The starting design is a 78-residue minibinder that lays two helices against a TetR family transcriptional regulator from Actinomycetes.

Target sequence: MPAVDDSQLGLRERKKRRTRRALAEAALRLFDEKGYDATTVADIATAADVSRRTFFGYFASKEDVVFADTDERLELMRSAWSTLPEGTPPVDAVRRVIAGVFSSGAGVLGFDRGVRLRLTLDRPELRAKGLERLFTAQREFASWLRRAYPDRFDEVQAMGVSSALIGALAGAAVASFERGDPLERTRAELEKVVDLIEQGLGGVR

Starting binder sequence: SLFEAVLYFFFFSFDFISELLSQLFPLLRKSGEDSEEDLRKTIRAALEALIDDLIAFLDDVDDRDRDDRDRDRADRDR

In silico complex, binder last:
Amino acid sequence: MPAVDDSQLGLRERKKRRTRRALAEAALRLFDEKGYDATTVADIATAADVSRRTFFGYFASKEDVVFADTDERLELMRSAWSTLPEGTPPVDAVRRVIAGVFSSGAGVLGFDRGVRLRLTLDRPELRAKGLERLFTAQREFASWLRRAYPDRFDEVQAMGVSSALIGALAGAAVASFERGDPLERTRAELEKVVDLIEQGLGGVR
Amino acid sequence: SLFEAVLYFFFFSFDFISELLSQLFPLLRKSGEDSEEDLRKTIRAALEALIDDLIAFLDDVDDRDRDDRDRDRADRDR
Repeated sequence: MPAVDDSQLGLRERKKRRTRRALAEAALRLFDEKGYDATTVADIATAADVSRRTFFGYFASKEDVVFADTDERLELMRSAWSTLPEGTPPVDAVRRVIAGVFSSGAGVLGFDRGVRLRLTLDRPELRAKGLERLFTAQREFASWLRRAYPDRFDEVQAMGVSSALIGALAGAAVASFERGDPLERTRAELEKVVDLIEQGLGGVR
Repeated sequence: SLFEAVLYFFFFSFDFISELLSQLFPLLRKSGEDSEEDLRKTIRAALEALIDDLIAFLDDVDDRDRDDRDRDRADRDR
């Protein structure tokens, strides 16, 4: 008995994602239009047509909205995965899913990338939280590197490589951009940086 | 500064990459073959996609700089 229950469960989850997205969109729009400090949780809830209680069901604070992951990117990923031809080799499937998410225009920061970034740069408390999240993300990425290159790094070395990758990409991007390079050249320079680090990872024994 | 802006771009990027890898890794492991090599290829693909998104971010920065220069020139001409 294939079930209306599965359909109802899927609908409930889609409504939750839609509500969370509506709250995030309303918050970021209001932050941009009237200012971060002037925007209250009540303002955000009203703009998204929900109660303050419902807001707190999704976010602990105004601040958390700025850094909250959106379900949109995850839904795009699941959608792209569901459309792959049967028998697609796993690595090819992963590449196509990643490409689909980024080509959709959502990007890593989501549709409000500029607002999120400006708020973070302009406010010391958001910068501090951003730095905390960066260290957490670097540690998680380091653990993936150790899985990909078993017995090549200890924890300190893996964290060092993870941090070096970010610094190298950021440094190369800024240097190429400030030199006035066409963006195609900047892309090529960043790809060379990944190649250099990847070659070094292969050489570490 | 621009360097700070690029660093904060990476704050959000690496969270996404870690989430992506954690969701996809069980699928790679089920292949039963060289999961280490497949993971290395997956990490490389994620980094290439990150570069594409960073290029889009830099393009937005460039457009904003052009707009600011045009506004400054117009103010002087007044």

The binder's first helix presents a run of phenylalanines and leucines to hydrophobic target residues such as L134, F141, W144 and I166. Its second helix adds more nonpolar packing, along with salt bridges to the target's R113, R187, D195 and E198.

All structures and outcomes are computed rather than measured, with changes in binding reflecting how a structure prediction model rates each interface. Each candidate is made from the baseline, the best design up to that point. Edits are always in the binder, and the residues they touch belong to the target.

## Candidate 1

F16Y, R40H and I55E alter both helices. F16 rests against the target's R73, R40 hydrogen-bonds to the backbone of A148, and I55 sits among L183, T186 and R187.

What happens to predicted binding is that it falls sharply. The binder cannot be placed reliably, so there are no new contacts to read. A charge in the largely nonpolar site of I55 is one plausible cost.

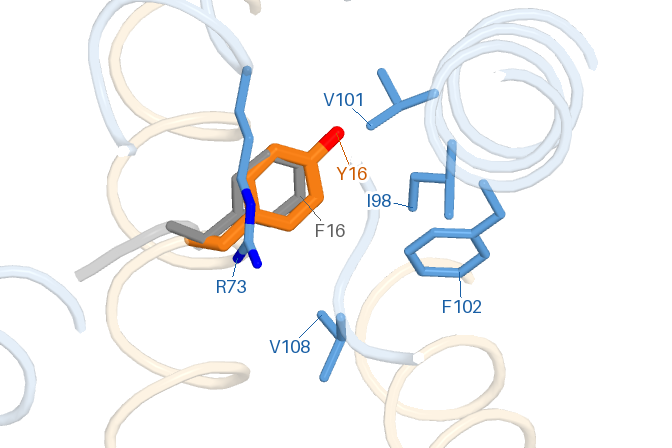
F16Y near the target's R73, V101 and F102, with the old side chain gray, the new one orange and target residues blue. In every panel, a dashed line is a polar contact in that particular model; the text goes by what most predictions agree on, which may be fewer bonds.

## Candidate 2

F12M, L27V and L39I exchange one hydrophobic residue for another. F12 touches the target's F67 and L109, L27 touches W81, and L39 meets W144, R147 and A148.

The modelled interaction with the target suffers. M12 and V27 only graze their neighbours, while I39 stays packed, now against W144, A148 and Y149. Looser contact along the first helix may be responsible.

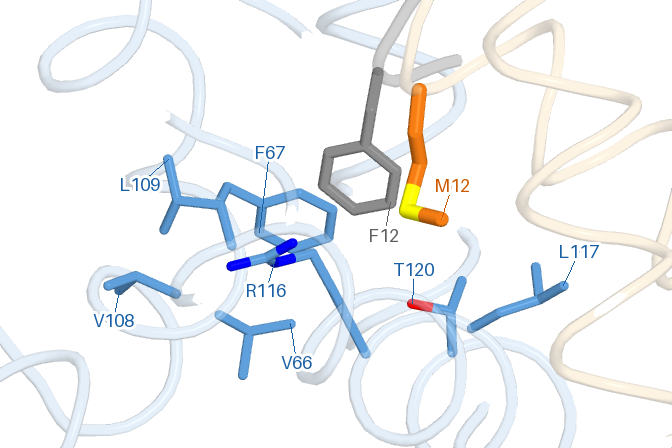
F12M beside the target's F67, L109 and R116.

## Candidate 3

F12I and F16I remove the rings facing the target's F67 and R73. L54I and I55H change the residues lying against L190 and the patch around L183.

The predicted effect on binding is strongly negative, and no dependable arrangement emerges. The lost aromatic surface, the added beta-branching within helices or the polar histidine could each contribute.

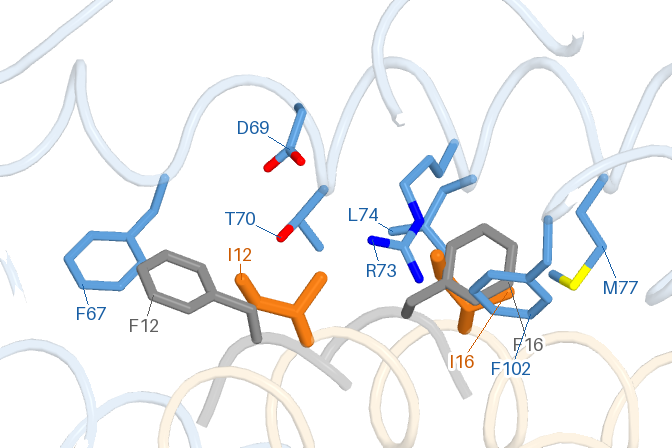
F12I and F16I with the target's F67, R73 and M77.

## Candidate 4

The edits are L7P, F9I, F11M and D53E. L7 and F9 hardly reach the target, whereas F11 fits against its G130, L131 and L134. D53 pairs with R113 and hydrogen-bonds to the backbone of V108.

Binding is predicted to go down steeply. M11 touches F67 and G130 but leaves both leucines, and E53 bridges to R73 and R113 without the backbone bond. Proline, which lacks an amide hydrogen, probably also disturbs the first helix.

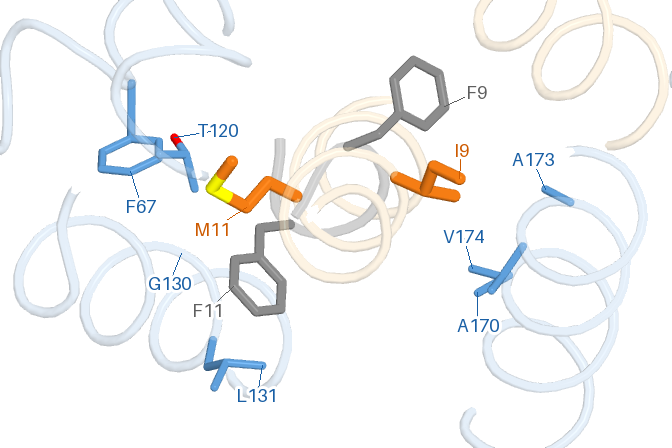
F11M and F9I with the target's F67, G130, L131 and A170.

## Candidate 5

A5I and A49L enlarge two alanines, and F11D puts an acid in place of the ring on the target's G130, L131 and L134. A5 skims L117 and L121, and A49 touches I98 and F102.

The computed interaction suffers. I5 gains firmer contact, L49 keeps the same partners, and D11 forms salt bridges with R116 and R133. These ion pairs may not repay the loss of the ring's packing on G130 and L131.

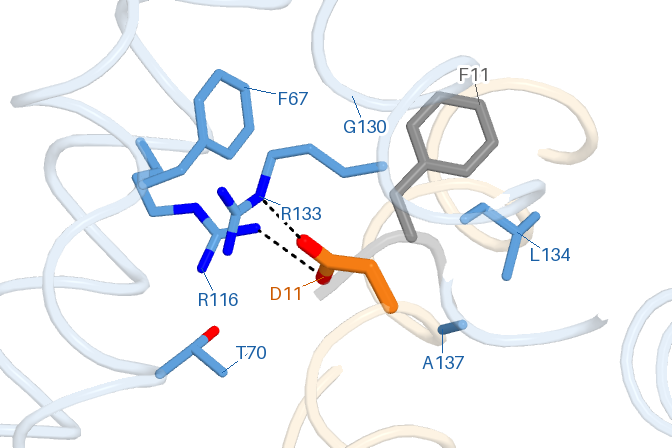
F11D among the target's R116, R133 and L134.

## Candidate 6

F3Y and V6Y change two residues on the target's A170 and V174. They come with L28M, beside P90, and I43K, where isoleucine lies against F141 and W144.

The effect on predicted binding is severely negative, leaving the binder's position uncertain. Burying a lysine charge or tyrosine hydroxyls on nonpolar surfaces is a likely penalty, though no single edit can be blamed.

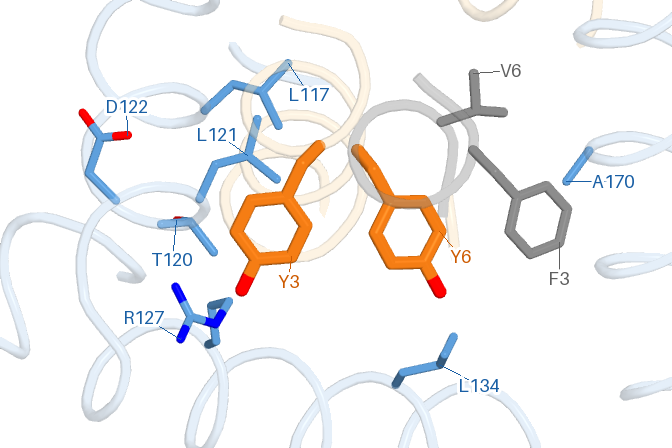
V6Y and F3Y, laid onto the baseline's pose, with the target's L117, L121, R127 and A170.

## Candidate 7

F11W, S13Q and L28M act where the binder touches the target's G130, L131 and L134, its V108, and its P90, respectively.

What happens to modelled binding is a large drop. Q13 and M28 keep their partners, but W11 trades G130 and L131 for F67 and R133, and the binder's F12 loses F67. The larger ring seems a poor fit for the site that phenylalanine occupies.

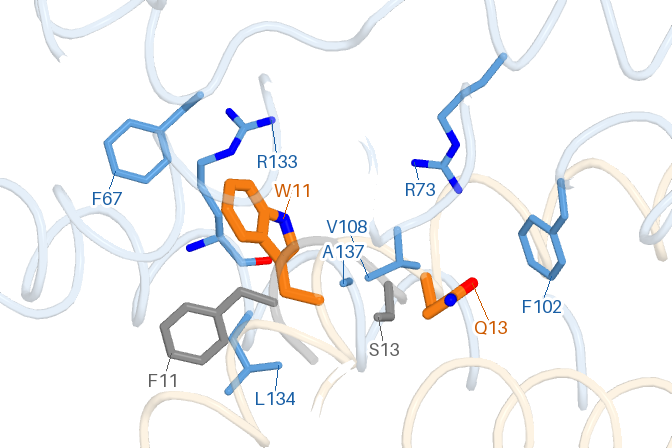
F11W and S13Q near the target's F67, V108, R133 and L134.

## Candidate 8

This candidate combines S13E, L27Q, L39I and A45E. The original residues contact, in order, the target's V108, W81, the patch from W144 to A148, and R95.

The predicted interaction is essentially unaffected, and the baseline stays. E13 pairs with R73 and R113 but approaches the acidic D69. E45 gains a bridge to R95 as the binder's E48 loses one, and I39 retains only A148. Gains and losses may roughly cancel.

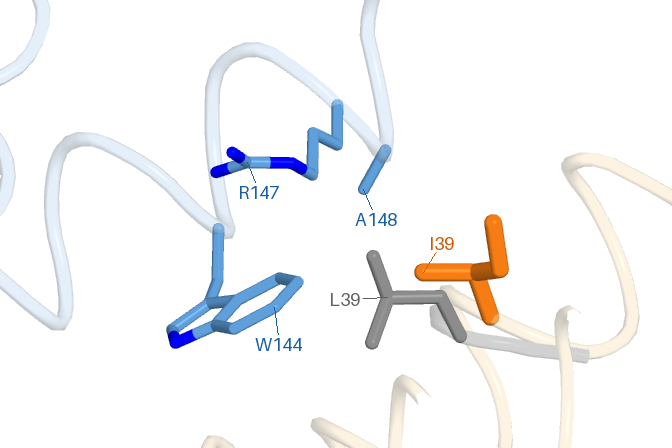
L39I beside the target's W144, R147 and A148.

## Candidate 9

I43V, R44N, A45Y and L47Q cluster in the second helix. I43 touches the target's F141 and W144, R44 pairs with D195 and E198, A45 meets R95, and L47 meets L165.

The computed effect on binding is strongly negative. V43 no longer reaches F141, and N44 makes no lasting contact. Y45 lies on V94 and R95, and Q47 hydrogen-bonds to E198, but these appear to be poor substitutes for the lost salt bridges and packing.

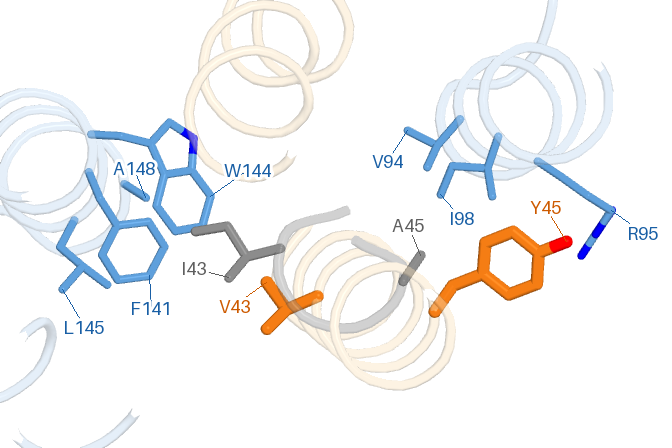
A45Y and I43V with the target's V94, R95, F141 and W144.

## Candidate 10

F25L, L27A and E36S shrink the side chains that touch the target's W144, W81 and P150, respectively.

Predicted binding goes down. L25 still covers W144 and adds R147 and A148, but A27 leaves W81 and S36 loses touch with the target. Reduced coverage, along with the loss of the hydrogen bond from the binder's R40, may explain the decline.

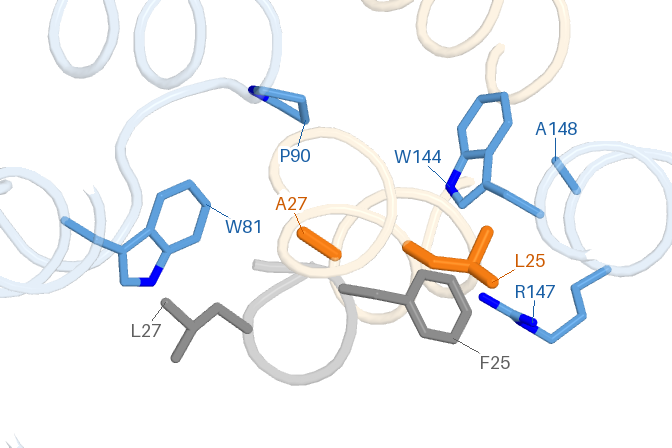
F25L and L27A near the target's W81, P90 and W144.

## Candidate 11

L21F and F25L swap two residues that both rest on the target's W144, while A45R replaces the alanine against R95.

The modelled interaction suffers badly. F21 packs against F141 and W144, L25 moves off W144, and R45 brings its positive charge close to R95. Repulsion is a reasonable suspect, although the rearranged packing could matter too.

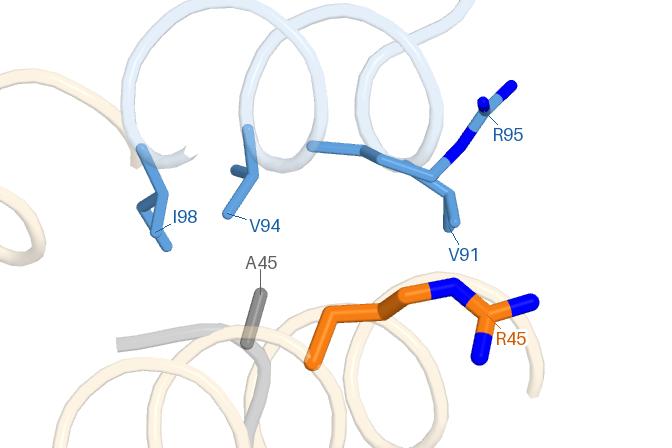
A45R beside the target's V91, V94 and R95.

## Candidate 12

The edits are Y8D, R40T, A49L and D59W. Y8 spans the target's T120, L121 and R127, and R40 bonds to the backbone of A148. A49 touches I98 and F102, and D59 touches L183.

The expected effect on binding is heavily negative, so the starting design remains the baseline. D8 touches only L117, T40 bonds to Y149 instead, and L49 loses F102. W59 spreads onto F177 and P182, apparently too little to offset those losses.

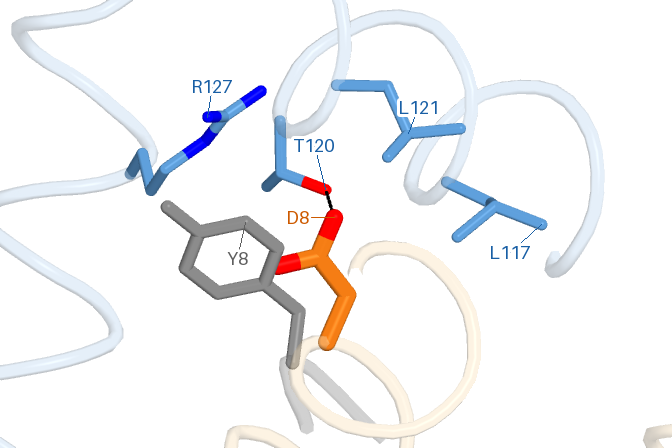
Y8D with the target's L117, T120, L121 and R127.

## Candidate 13

F12D, S18V, Q23Y and L39I come together. F12 lies on the target's F67 and L109, S18 touches E140, Q23 brushes R78, and L39 meets W144, R147 and A148.

What happens to predicted binding is that it goes up, and all four edits enter the baseline. D12 forms salt bridges with R113 and R116 despite the nearby D69. V18 adds A137 and F141, Y23 settles on M77, and I39 keeps R147 and A148. Charge pairing and added nonpolar contact plausibly share the credit. L39I, already seen in a losing and a neutral candidate, is a less likely source.

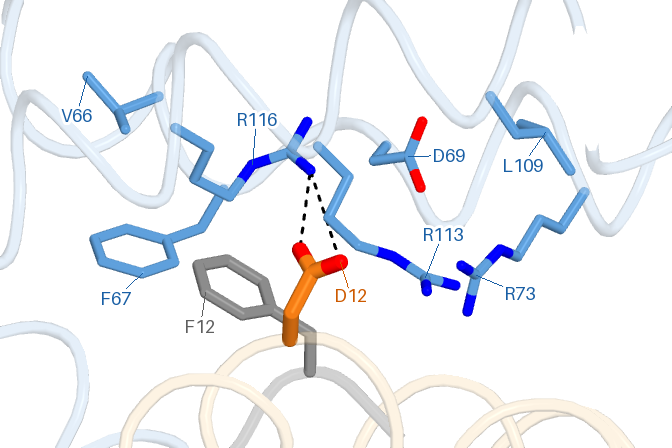
F12D among the target's D69, R73, R113 and R116.

## Candidate 14

F16D, L27K and D59E are made on the new baseline, where F16 sits against the target's R73, V101 and F102, L27 against W81, and D59 against L183.

The predicted interaction suffers greatly. K27 and E59 keep their partners, while D16 bridges to R73 but gives up V101 and F102. A nearby arginine does not seem enough to justify an acid where a ring also covers hydrophobic surface.

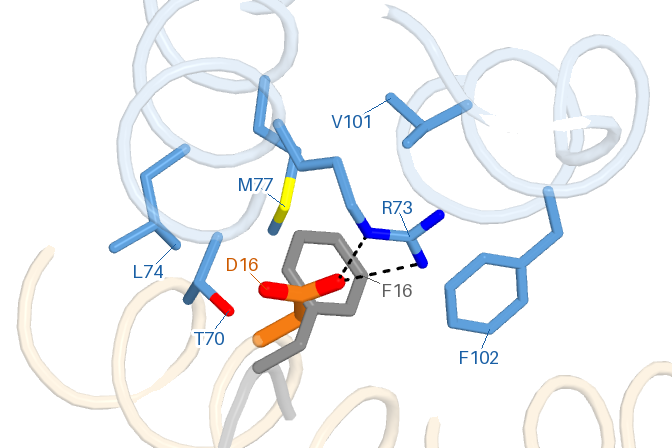
F16D near the target's R73, V101 and F102.

## Candidate 15

V6F, D12H, F16H and D53E are combined. V6 touches the target's A170 and V174, D12 pairs with R113 and R116, F16 covers R73, V101 and F102, and D53 pairs with R113.

The effect on computed binding is sharply negative. F6 adds A173 and E53 keeps its bridge, but H12 forms no ion pairs, and H16 loses V101 while hydrogen-bonding to R73. The contacts point toward the histidines, though neither is tested alone.

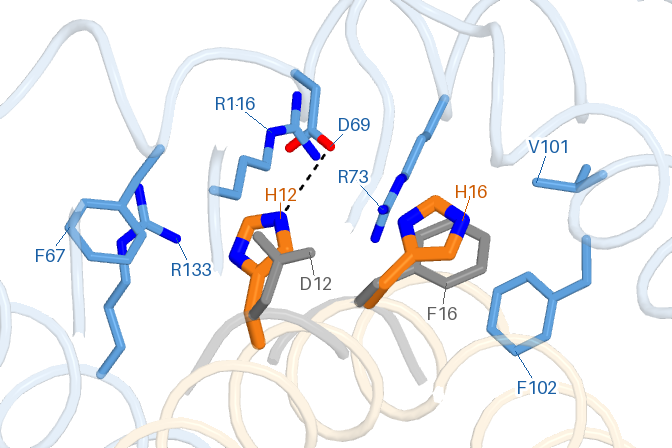
F16H and D12H with the target's D69, R73, F102 and R116.

## Candidate 16

D12E lengthens the acid paired with the target's R113 and R116. It comes with L28Y, beside P90, and I51A and L54M, at two positions that lean on L190.

Modelled binding goes down a long way, and the complex has no trustworthy geometry. Contacts therefore cannot explain the result, although trimming I51 to alanine would be expected to remove packing.

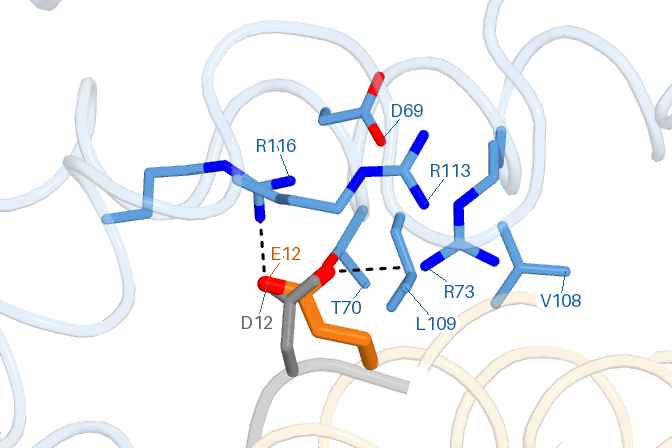
D12E near the target's D69, R73, R113 and R116.

## Candidate 17

The edits are L21Q, I39W, R44K and F57D. L21 rests on the target's F141 and W144, I39 on R147 and A148, and F57 on R113 and L117. R44 pairs with D195 and E198.

The computed interaction suffers severely, with no reliable placement of the binder. Making two hydrophobic contacts polar may be the main cost, and the bulky tryptophan could add to it.

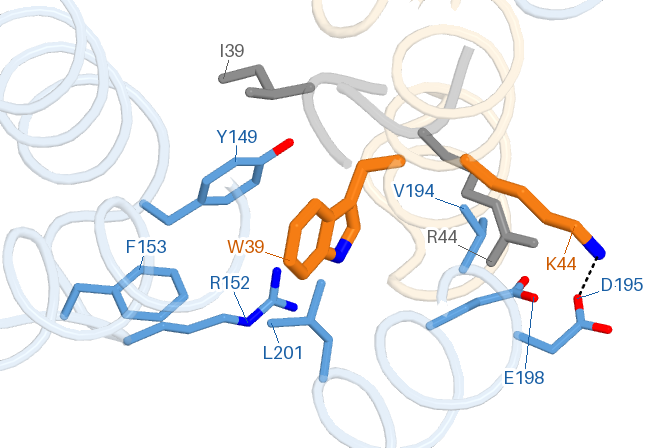
R44K and I39W with the target's Y149, D195 and E198.

## Candidate 18

I43L, A49Y and D62R all lie in the second helix. I43 contacts the target's F141 and W144, A49 contacts I98 and F102, and D62 contacts F177.

The predicted effect on binding is positive, and all three edits are kept. L43 and Y49 retain the same partners, R62 adds L183, and the binder's D12 gains a backbone hydrogen bond with T70. The contacts at the edited sites change too little to settle the cause. Tyrosine may fill its site better, and leucine and arginine generally favor helices more than the residues they replace.

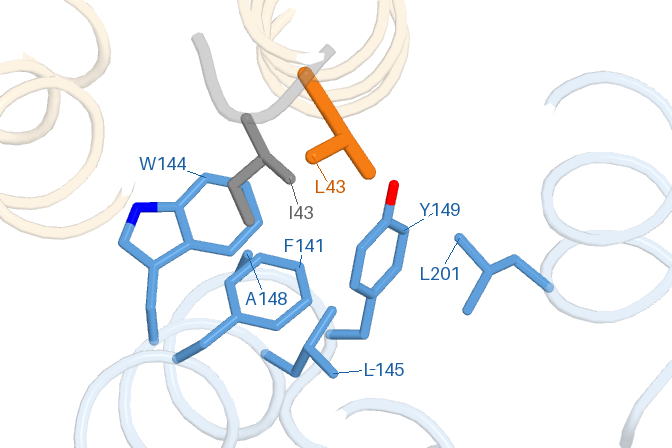
I43L beside the target's F141, W144 and L145.

## The resulting design

The best design carries F12D, S18V, Q23Y, L39I, I43L, A49Y and D62R. It is predicted to bind better than the start, with a confidently modelled interface.

Final binder sequence: SLFEAVLYFFFDSFDFIVELLSYLFPLLRKSGEDSEEDIRKTLRAALEYLIDDLIAFLDDVRDRDRDDRDRDRADRDR

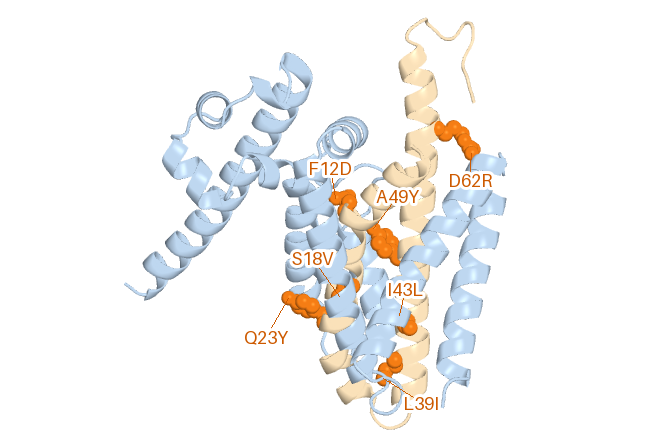
The whole final complex, with the target pale blue, the binder pale orange and side chains that differ from the start as orange spheres.

The predictions favor a broadly hydrophobic first helix, although every edit comes in a group and preferences at single positions are inferences. The binder's F10, F11 and F14 gather around the target's L134, and F16 covers V101 and F102. V18, L21 and F25 line the surface around F141 and W144, while Y23, L24 and L27 meet W81. On the second helix, the favored design has aliphatic side chains at 43, 47, 51, 54 and 55, and aromatic ones at 49 and 57.

Charge is favored where the target offers a cluster of opposite charges: aspartate at binder position 12 for R73, R113 and R116, and arginine at 44 for D195 and E198. The predictions argue against replacing the phenylalanines at 11 and 16, even to gain a salt bridge. They also discourage shrinking or charging the second helix's hydrophobic contacts, putting proline within the first helix, and setting a positive charge beside the target's R95.